# Nanobody variants against a SnoaL-like protein

The target is a SnoaL-like protein from Solirubrobacter: MTNDRVAVATLIARLYELLDEQRFDELDSVYADDAVLRFPNGELRGLTEVTAKARARAEQYPRMQHLNTDLRVEVDGDRAHGRSNHLAIHFEASGKRYDAGLVHHFEAARTAVGWRLVRVTGDLVWST

The starting nanobody, numbered sequentially along its chain, is: EVQLVESGGGLVQAGGSLRLSCVASGIMFDFTEVAWYRQPPGNERDWVATIEFKHEWVADSVKGRFTVSRDNAKNTLYLQMNSLEPEDTATYYCWDMKSFIWGQGTLVTVSS

The predicted pose of the binder on its target:
């Protein structure tokens, strides 16, 4: 069993724990400073923008839950790639629900302080 | 059937300005995530700007030059493009993430 594969999977799980619990001040523990997020609703570059987007979504959807399943992780030295099915569940303050199903792709790099996500992309499959 | 219709494209000199409109038809335009994309000739569609709830997000390549806004009473999304450069030449599309609906596009040509 490769310790790196487990570390990267744990990193990805921690990301969504932080987002769901709105622990936005801790996102530097999972994202590199220069991380790039690319989703159908935009591209964000750097930890500052990524954190601001997470806070903005929490204003729009005070309650969220992100479920990652079928995660596959491949490690190649100091780089890793991951792929998952992703279900994002959102509630507006009104109680109205919005769900999205995506495929997520992750890139991670080993840094001096451990593994960090350098790229996350999401391909939207469906929404309600 | 829902449709999105862009307008306001045309030929403009470098340094000029244009304002694009995207009007929703067939539904009330109160979506929470609506975006502008552009497709330069012979290239893939690139994200330009998004209005999401109370926030605007703009691609680095157009930051400081383009502004996105909306008027929910008119079911209209706007893209204000200032300080246009030849690299801004593209067909511009509006897109609604929730419905997967794209507009038909409006061509912007920036001459040097």
């Amino acid at each position: 069993m490769t310790n790196d594969r487990v570390a990267v999977a744990t990193l990805i799980a921690r990301l969504y724990e932080l987002l769901d619990e709105q622990r936005f001040d801790e996102l530097d523990s999972v994202y590199a400073d220069d991380a790039v997020l690319r989703f159908p609703n935009g591209e964000l570059r750097g930890l500052t923008e990524v954190t601001a987007k997470a806070r903005a979504r929490a204003e729009q959807y005070p309650r969220m839950q992100h479920l990652n399943t079928d995660l596959r992780v491949e490690v190649d030295g100091d780089r890793a790639h991951g792929r998952s099915n992703h279900l994002a569940i959102h509630f507006e303050a009104s109680g109205k629900r919005y769900d999205a199903g995506l495929v997520h792709h992750f890139e991670a790099a080993r840094t001096a302080v451990g593994w960090r996500l350098v790229r996350v992309t999401g391909d939207l499959v469906w929404s309600t | 059937e829902v449709q999105l219709v862009e307008s306001g494209g045309g030929l403009v000199q470098a340094g000029g300005s244009l304002r694009l409109s995207c009007v929703a038809s067939g539904i009330m335009f109160d979506f929470t995530e609506v975006a502008w994309y552009r497709q330069p000739p012979g290239n893939e569609r690139d994200w330009v700007a998004t209005i999401e709830f109370k926030h605007e997000w703009v691609a680095d390549s157009v930051k400081g030059r383009f502004t996105v806004s909306r008027d929910n009473a008119k079911n209209t999304l706007y893209l204000q493009m200032n300080s246009l450069e030849p690299e801004d030449t593209a067909t511009y599309y509006c897109w609604d993430m929730k419905s997967f609906i794209w507009g038909q596009g409006t061509l912007v040509t920036v001459s040097s």

All structures and outcomes here are computed predictions, and none has been confirmed by experiment.

1. How does E52F+K98W compare with the starting binder? It comes out far behind in the prediction. Originally, E52 in CDR2 forms salt bridges with target K53 and R57, and K98 in CDR3 lies against target Y98. The variant has no reliable pose, so neither mutation can be singled out.

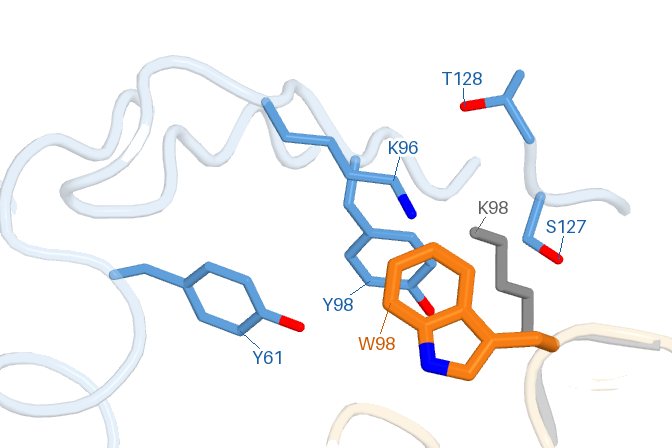
K98W laid onto the earlier pose near target Y61, Y98 and S127, with the old side chain gray, the new one orange and target residues blue. Dashes in these pictures mark polar contacts in a single prediction; the text counts only contacts that most of the models share.

2. What does F29D+H55Y do to the starting binder? This pair comes out ahead and becomes the running best. In CDR1, D29 forms a salt bridge with target K96, where phenylalanine had no stable contact. In CDR2, Y55 keeps the histidine's contact with target A56 and hydrogen bond to E59, and also packs against E59. Either mutation could explain the gain.

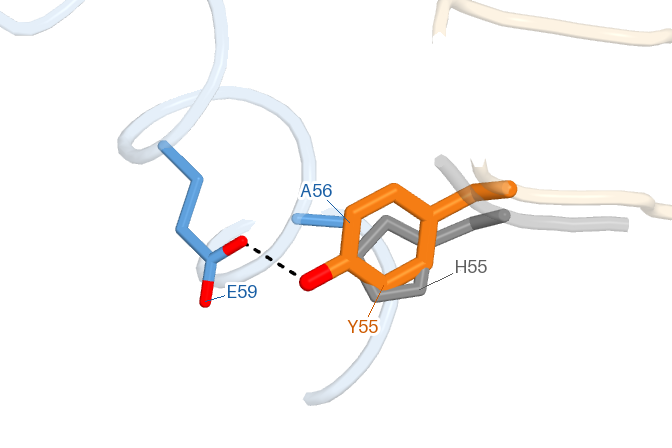
H55Y beside target A56 and E59.

3. How does the running best respond to E33M+E52Y? The prediction puts this variant far behind, with no dependable pose. Binder E33, in CDR1, and E52 both pair with target R57, and E52 also reaches K53. Removing both negative charges probably leaves this basic helix without partners.

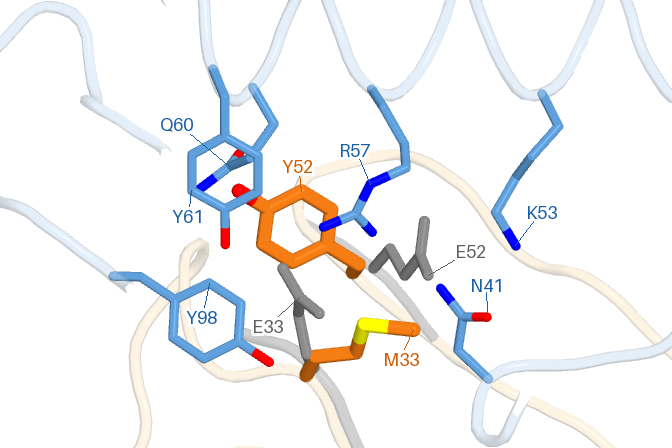
E33M+E52Y laid onto the earlier pose near target K53, R57 and Y61.

4. What happens with K98W+F100N in CDR3? The variant comes out ahead and is carried forward. W98 gives up the lysine's salt bridge with target E92 but keeps hydrogen bonds to Y61 and S127. Its broad ring packs against target Y61, H90, Y98, D99, A100 and S127, and its backbone bonds to that of T128. Binder N100 touches target L124 as phenylalanine did. The wider packing is the likely benefit, though the mutations are not separated.

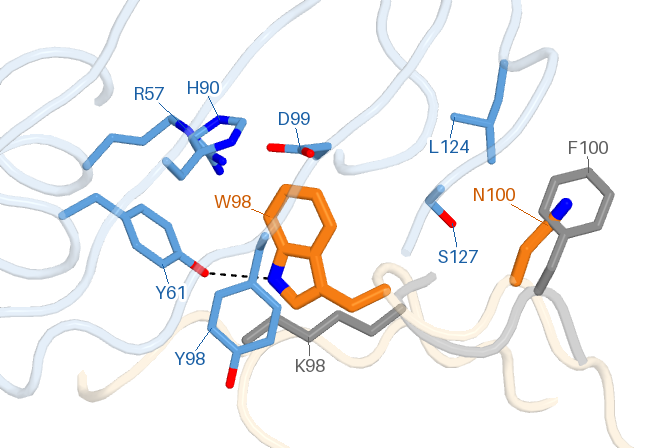
K98W+F100N with target Y61, H90, Y98, D99, L124 and S127.

5. Where does E52F+V58Y in CDR2 land? It lands far behind the running best, and no trustworthy pose emerges. Binder V58 has no lasting target contact to lose, whereas phenylalanine cannot reproduce E52's salt bridges with target K53 and R57. The lost charge is the likelier cause.

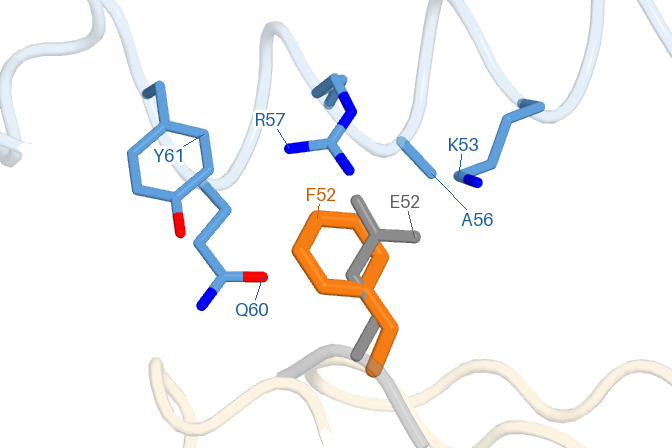
E52F near target K53, A56 and R57.

6. How does F31N+W57N fare? It comes out behind in the prediction. In CDR1, N31 adds a hydrogen bond to target E92. In CDR2, tryptophan's packing against target L44, A52 and K53 gives way to a hydrogen bond from N57 to the E43 backbone. Binder Y55 also loses hold of target E59. The new polar contacts seem not to repay the lost packing.

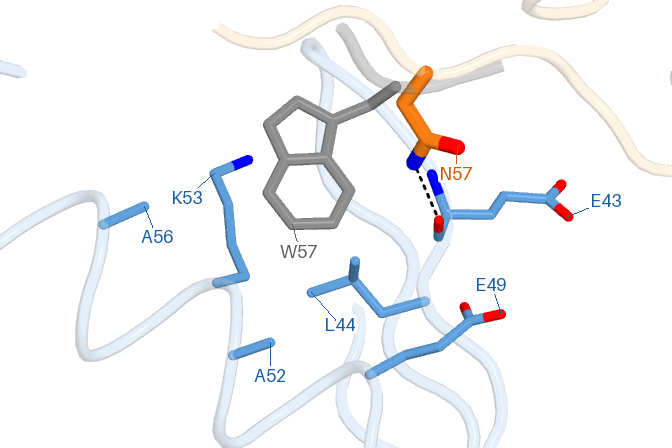
W57N near target E43, L44, A52 and K53.

7. What about F31N+E52F? This variant also falls behind. Binder N31 bonds to target E92 and touches Y98, while F52 rests against target K53, A56 and Q60 without the glutamate's salt bridges. A ring can fit here, but it appears to be a poor substitute for the charge.

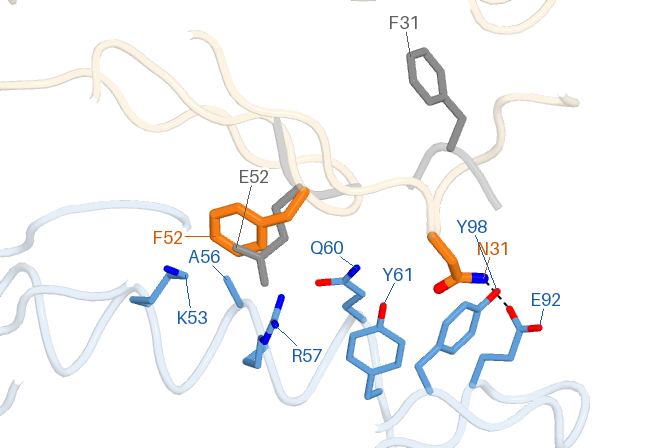
F31N+E52F with target K53, A56, R57, Q60, E92 and Y98.

8. How does E52F+W57N compare? The prediction leaves it far behind, without a credible pose. Binder E52 and W57 hold the same target helix, one by charge and the other by packing, and both touch its K53. Losing them together plausibly undoes that grip.

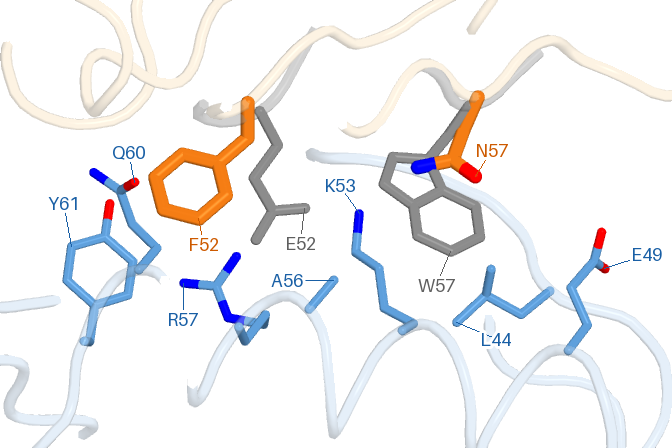
E52F+W57N laid onto the earlier pose near target L44, K53 and R57.

9. What is the effect of E52F+M97F? It too comes out far behind. In the running best, M97 in CDR3 lies against target N41 and bonds through its backbone to S127. With the variant's pose unresolved, any cost of the stiffer ring cannot be separated from the loss of binder E52's salt bridges.

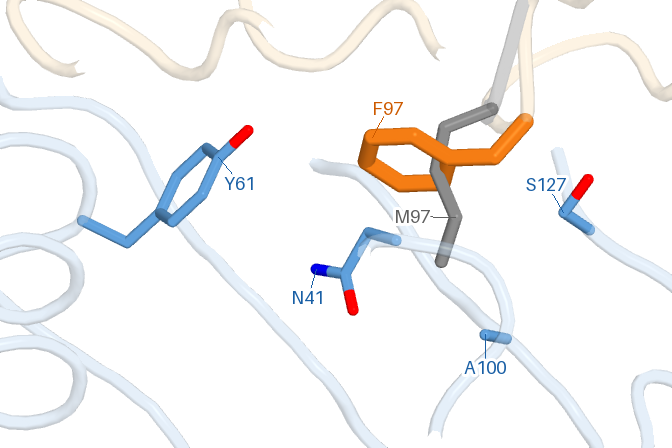
M97F laid onto the earlier pose near target N41, Y61 and S127.

10. What follows from E52F+F53G in CDR2? The variant ends up far behind in the prediction. Binder F52 lies against target A56, R57 and Q60 but forms no salt bridge. Binder G53 only grazes target Q60, which phenylalanine had packed against, so lost packing may compound the lost charge.

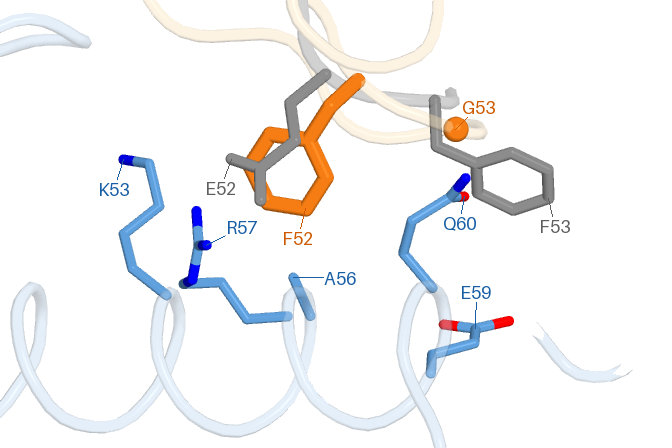
E52F+F53G with target K53, A56, R57 and Q60.

11. How does Y55N+S99M do? It trails far behind, and the binder shifts on the target. N55 leaves the tyrosine's site at target A56 and E59 for Y98 and the T128 backbone. In CDR3, serine had brushed target S127, and M99 merely brushes E43. The ring at binder position 55 may help hold the original orientation.

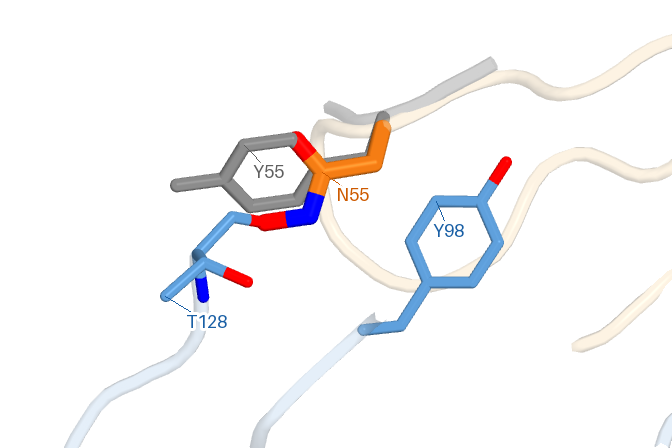
Y55N near target Y98 and T128, with the old binder laid onto the new pose.

12. What comes of the conservative pair E52D+W98F? It comes out behind the running best. The shorter D52 pairs with target K53 but no longer with R57. Binder F98 still packs against target H90, Y98 and D99, but loses the hydrogen bond to Y61, the backbone bond to T128 and some packing. Reach and ring size may both matter.

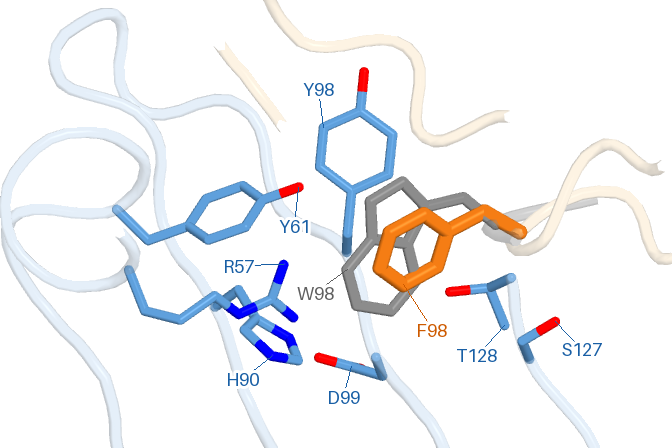
W98F among target Y61, H90, Y98, D99, S127 and T128.

13. What does F53Y+Y55W change? The prediction has it about level, and the running best stays. Binder Y53 loses stable contact with target Q60, while W55 still packs against target A56 and E59 without the hydrogen bond. Binder E33 gains a bond to target N41. A large ring may be enough at position 55.

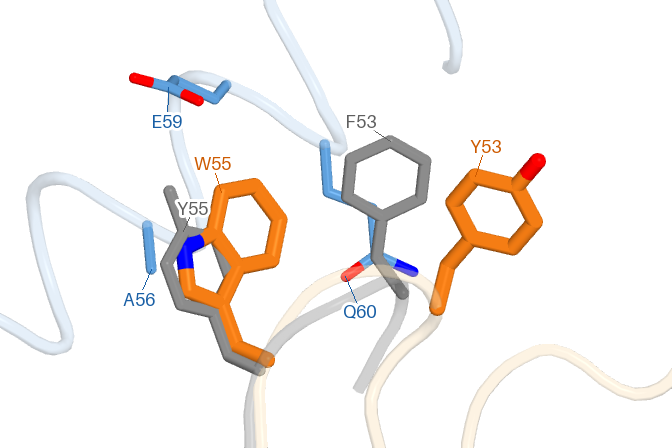
F53Y+Y55W near target A56, E59 and Q60.

14. Where does F53G+W57F stand? This variant comes out behind. Binder G53 hardly reaches target Q60, and F57 keeps target A52 and K53 while exchanging L44 for A56. Binder T50 stops packing against target N41. Smaller side chains probably cover the surface less well, despite new hydrogen bonds from CDR1.

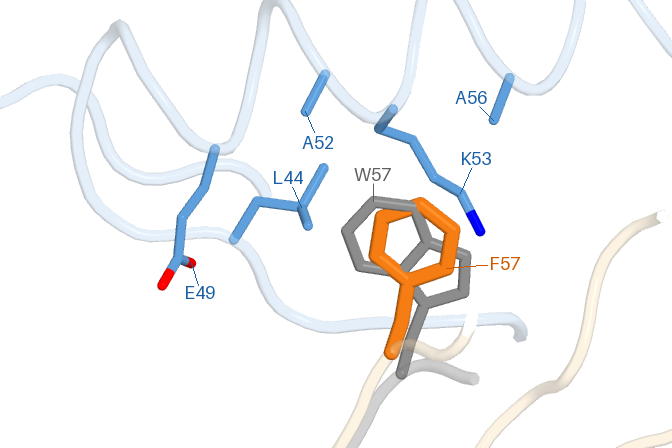
W57F near target L44, A52, K53 and A56.

15. How does F53Y+N100W turn out? It finishes behind in the prediction. Binder Y53 adds target E59 to the existing contact with Q60, and W100 extends from target L124 to V125 and W126. Both residues touch more of the target, so the contacts do not explain the result.

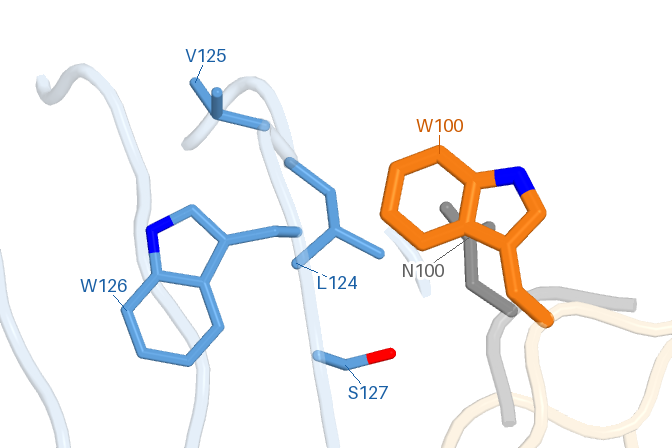
N100W beside target L124, V125 and W126.

16. What does T32P+F53R do? The pair comes out ahead and becomes the running best. In CDR1, a loosely touching threonine gives way to P32, which packs against target Y98 and bonds through its backbone to Q60. Binder R53 keeps the packing against target Q60, adding a backbone hydrogen bond to it and a salt bridge with E92. Proline may steady the loop while arginine supplies a matching charge, but their shares are unknown.

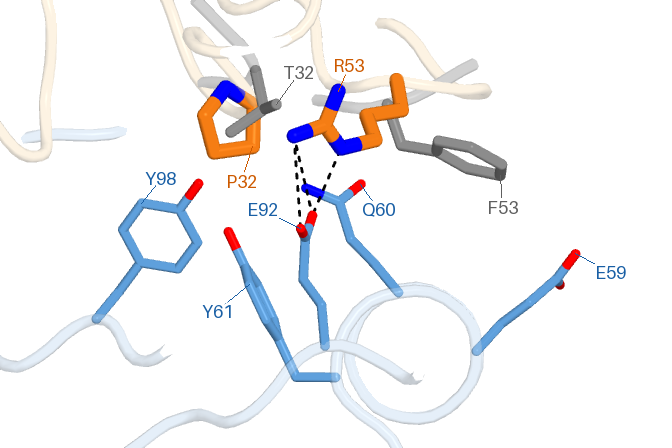
T32P+F53R with target Q60, Y61, E92 and Y98.

17. How does T50L+Y55L in CDR2 compare? It falls far behind in the prediction. Binder L50 still touches target N41 but lacks threonine's hydroxyl and its bond to the N41 backbone. L55 keeps only target A56, and the neighbouring binder K54 loses its salt bridge with target E59. Shedding these polar links together probably accounts for the drop.

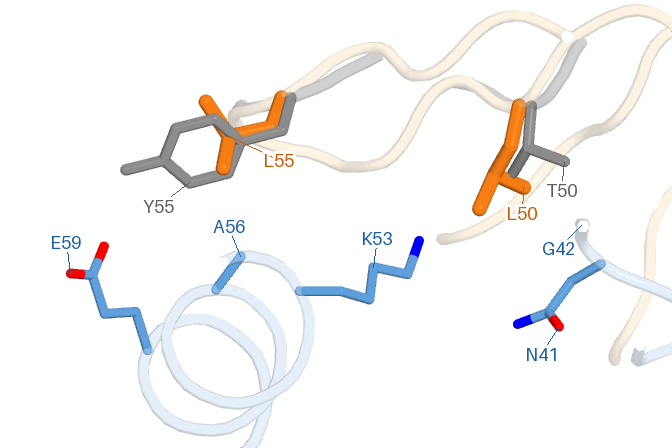
T50L+Y55L near target N41, A56 and E59.

18. What happens with E33Y+N100F? The variant comes out far behind, with no reliable pose. Binder E33 had bonded to target N41 and Y61 and paired with R57, while N100 only skimmed target L124 and S127. Earlier designs hold a pose with F100, which points to the lost glutamate as the likelier cause.

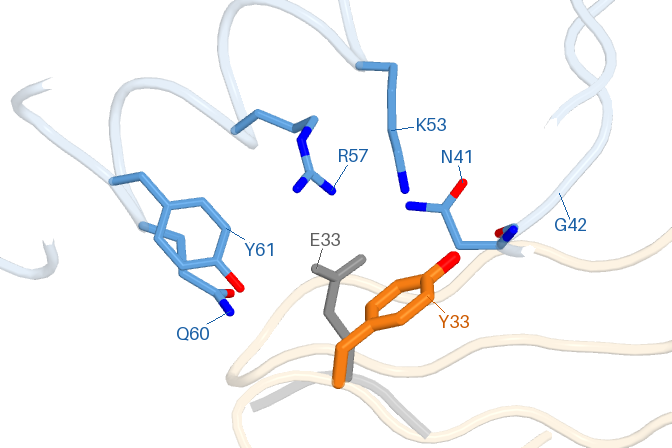
E33Y laid onto the earlier pose near target N41, R57 and Y61.

The best design overall carries F29D+T32P+F53R+H55Y+K98W+F100N and comes out far ahead of the start, with a confidently predicted interface: EVQLVESGGGLVQAGGSLRLSCVASGIMDDFPEVAWYRQPPGNERDWVATIERKYEWVADSVKGRFTVSRDNAKNTLYLQMNSLEPEDTATYYCWDMWSNIWGQGTLVTVSS

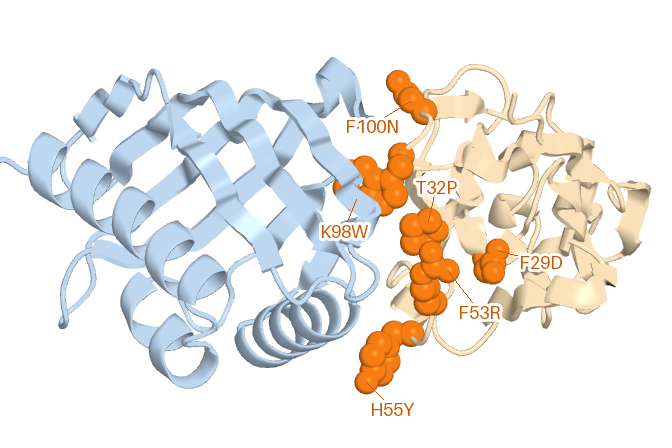
The final complex, with the target pale blue, the binder pale orange and side chains that differ from the start as orange spheres.

The predictions favor a binder that meets the target's K53 and R57 with glutamates at positions 33 and 52. Around these, they favor large rings: tyrosine or tryptophan at 55 against target A56 and E59, tryptophan at 57 against target A52 and K53, and tryptophan at 98 among target Y61, H90, Y98 and S127. Threonine at 50 suits the target's N41 backbone, and proline at 32 with arginine at 53 suits target Q60, Y98 and E92. Acidic CDR1 residues complement target K96, although D30 rather than D29 makes that salt bridge in the final model. The binder's framework also contributes, with Y37 and W47 on target P40 to E43, and D60 and K63 paired with target R45 and E49.

The predictions disfavor variants that replace either key glutamate, shrink the rings at 55, 57 or 98, or put glycine at 53, and a bulky residue at 100 shows no advantage. Because the mutations come in pairs, these preferences for individual positions remain inferences.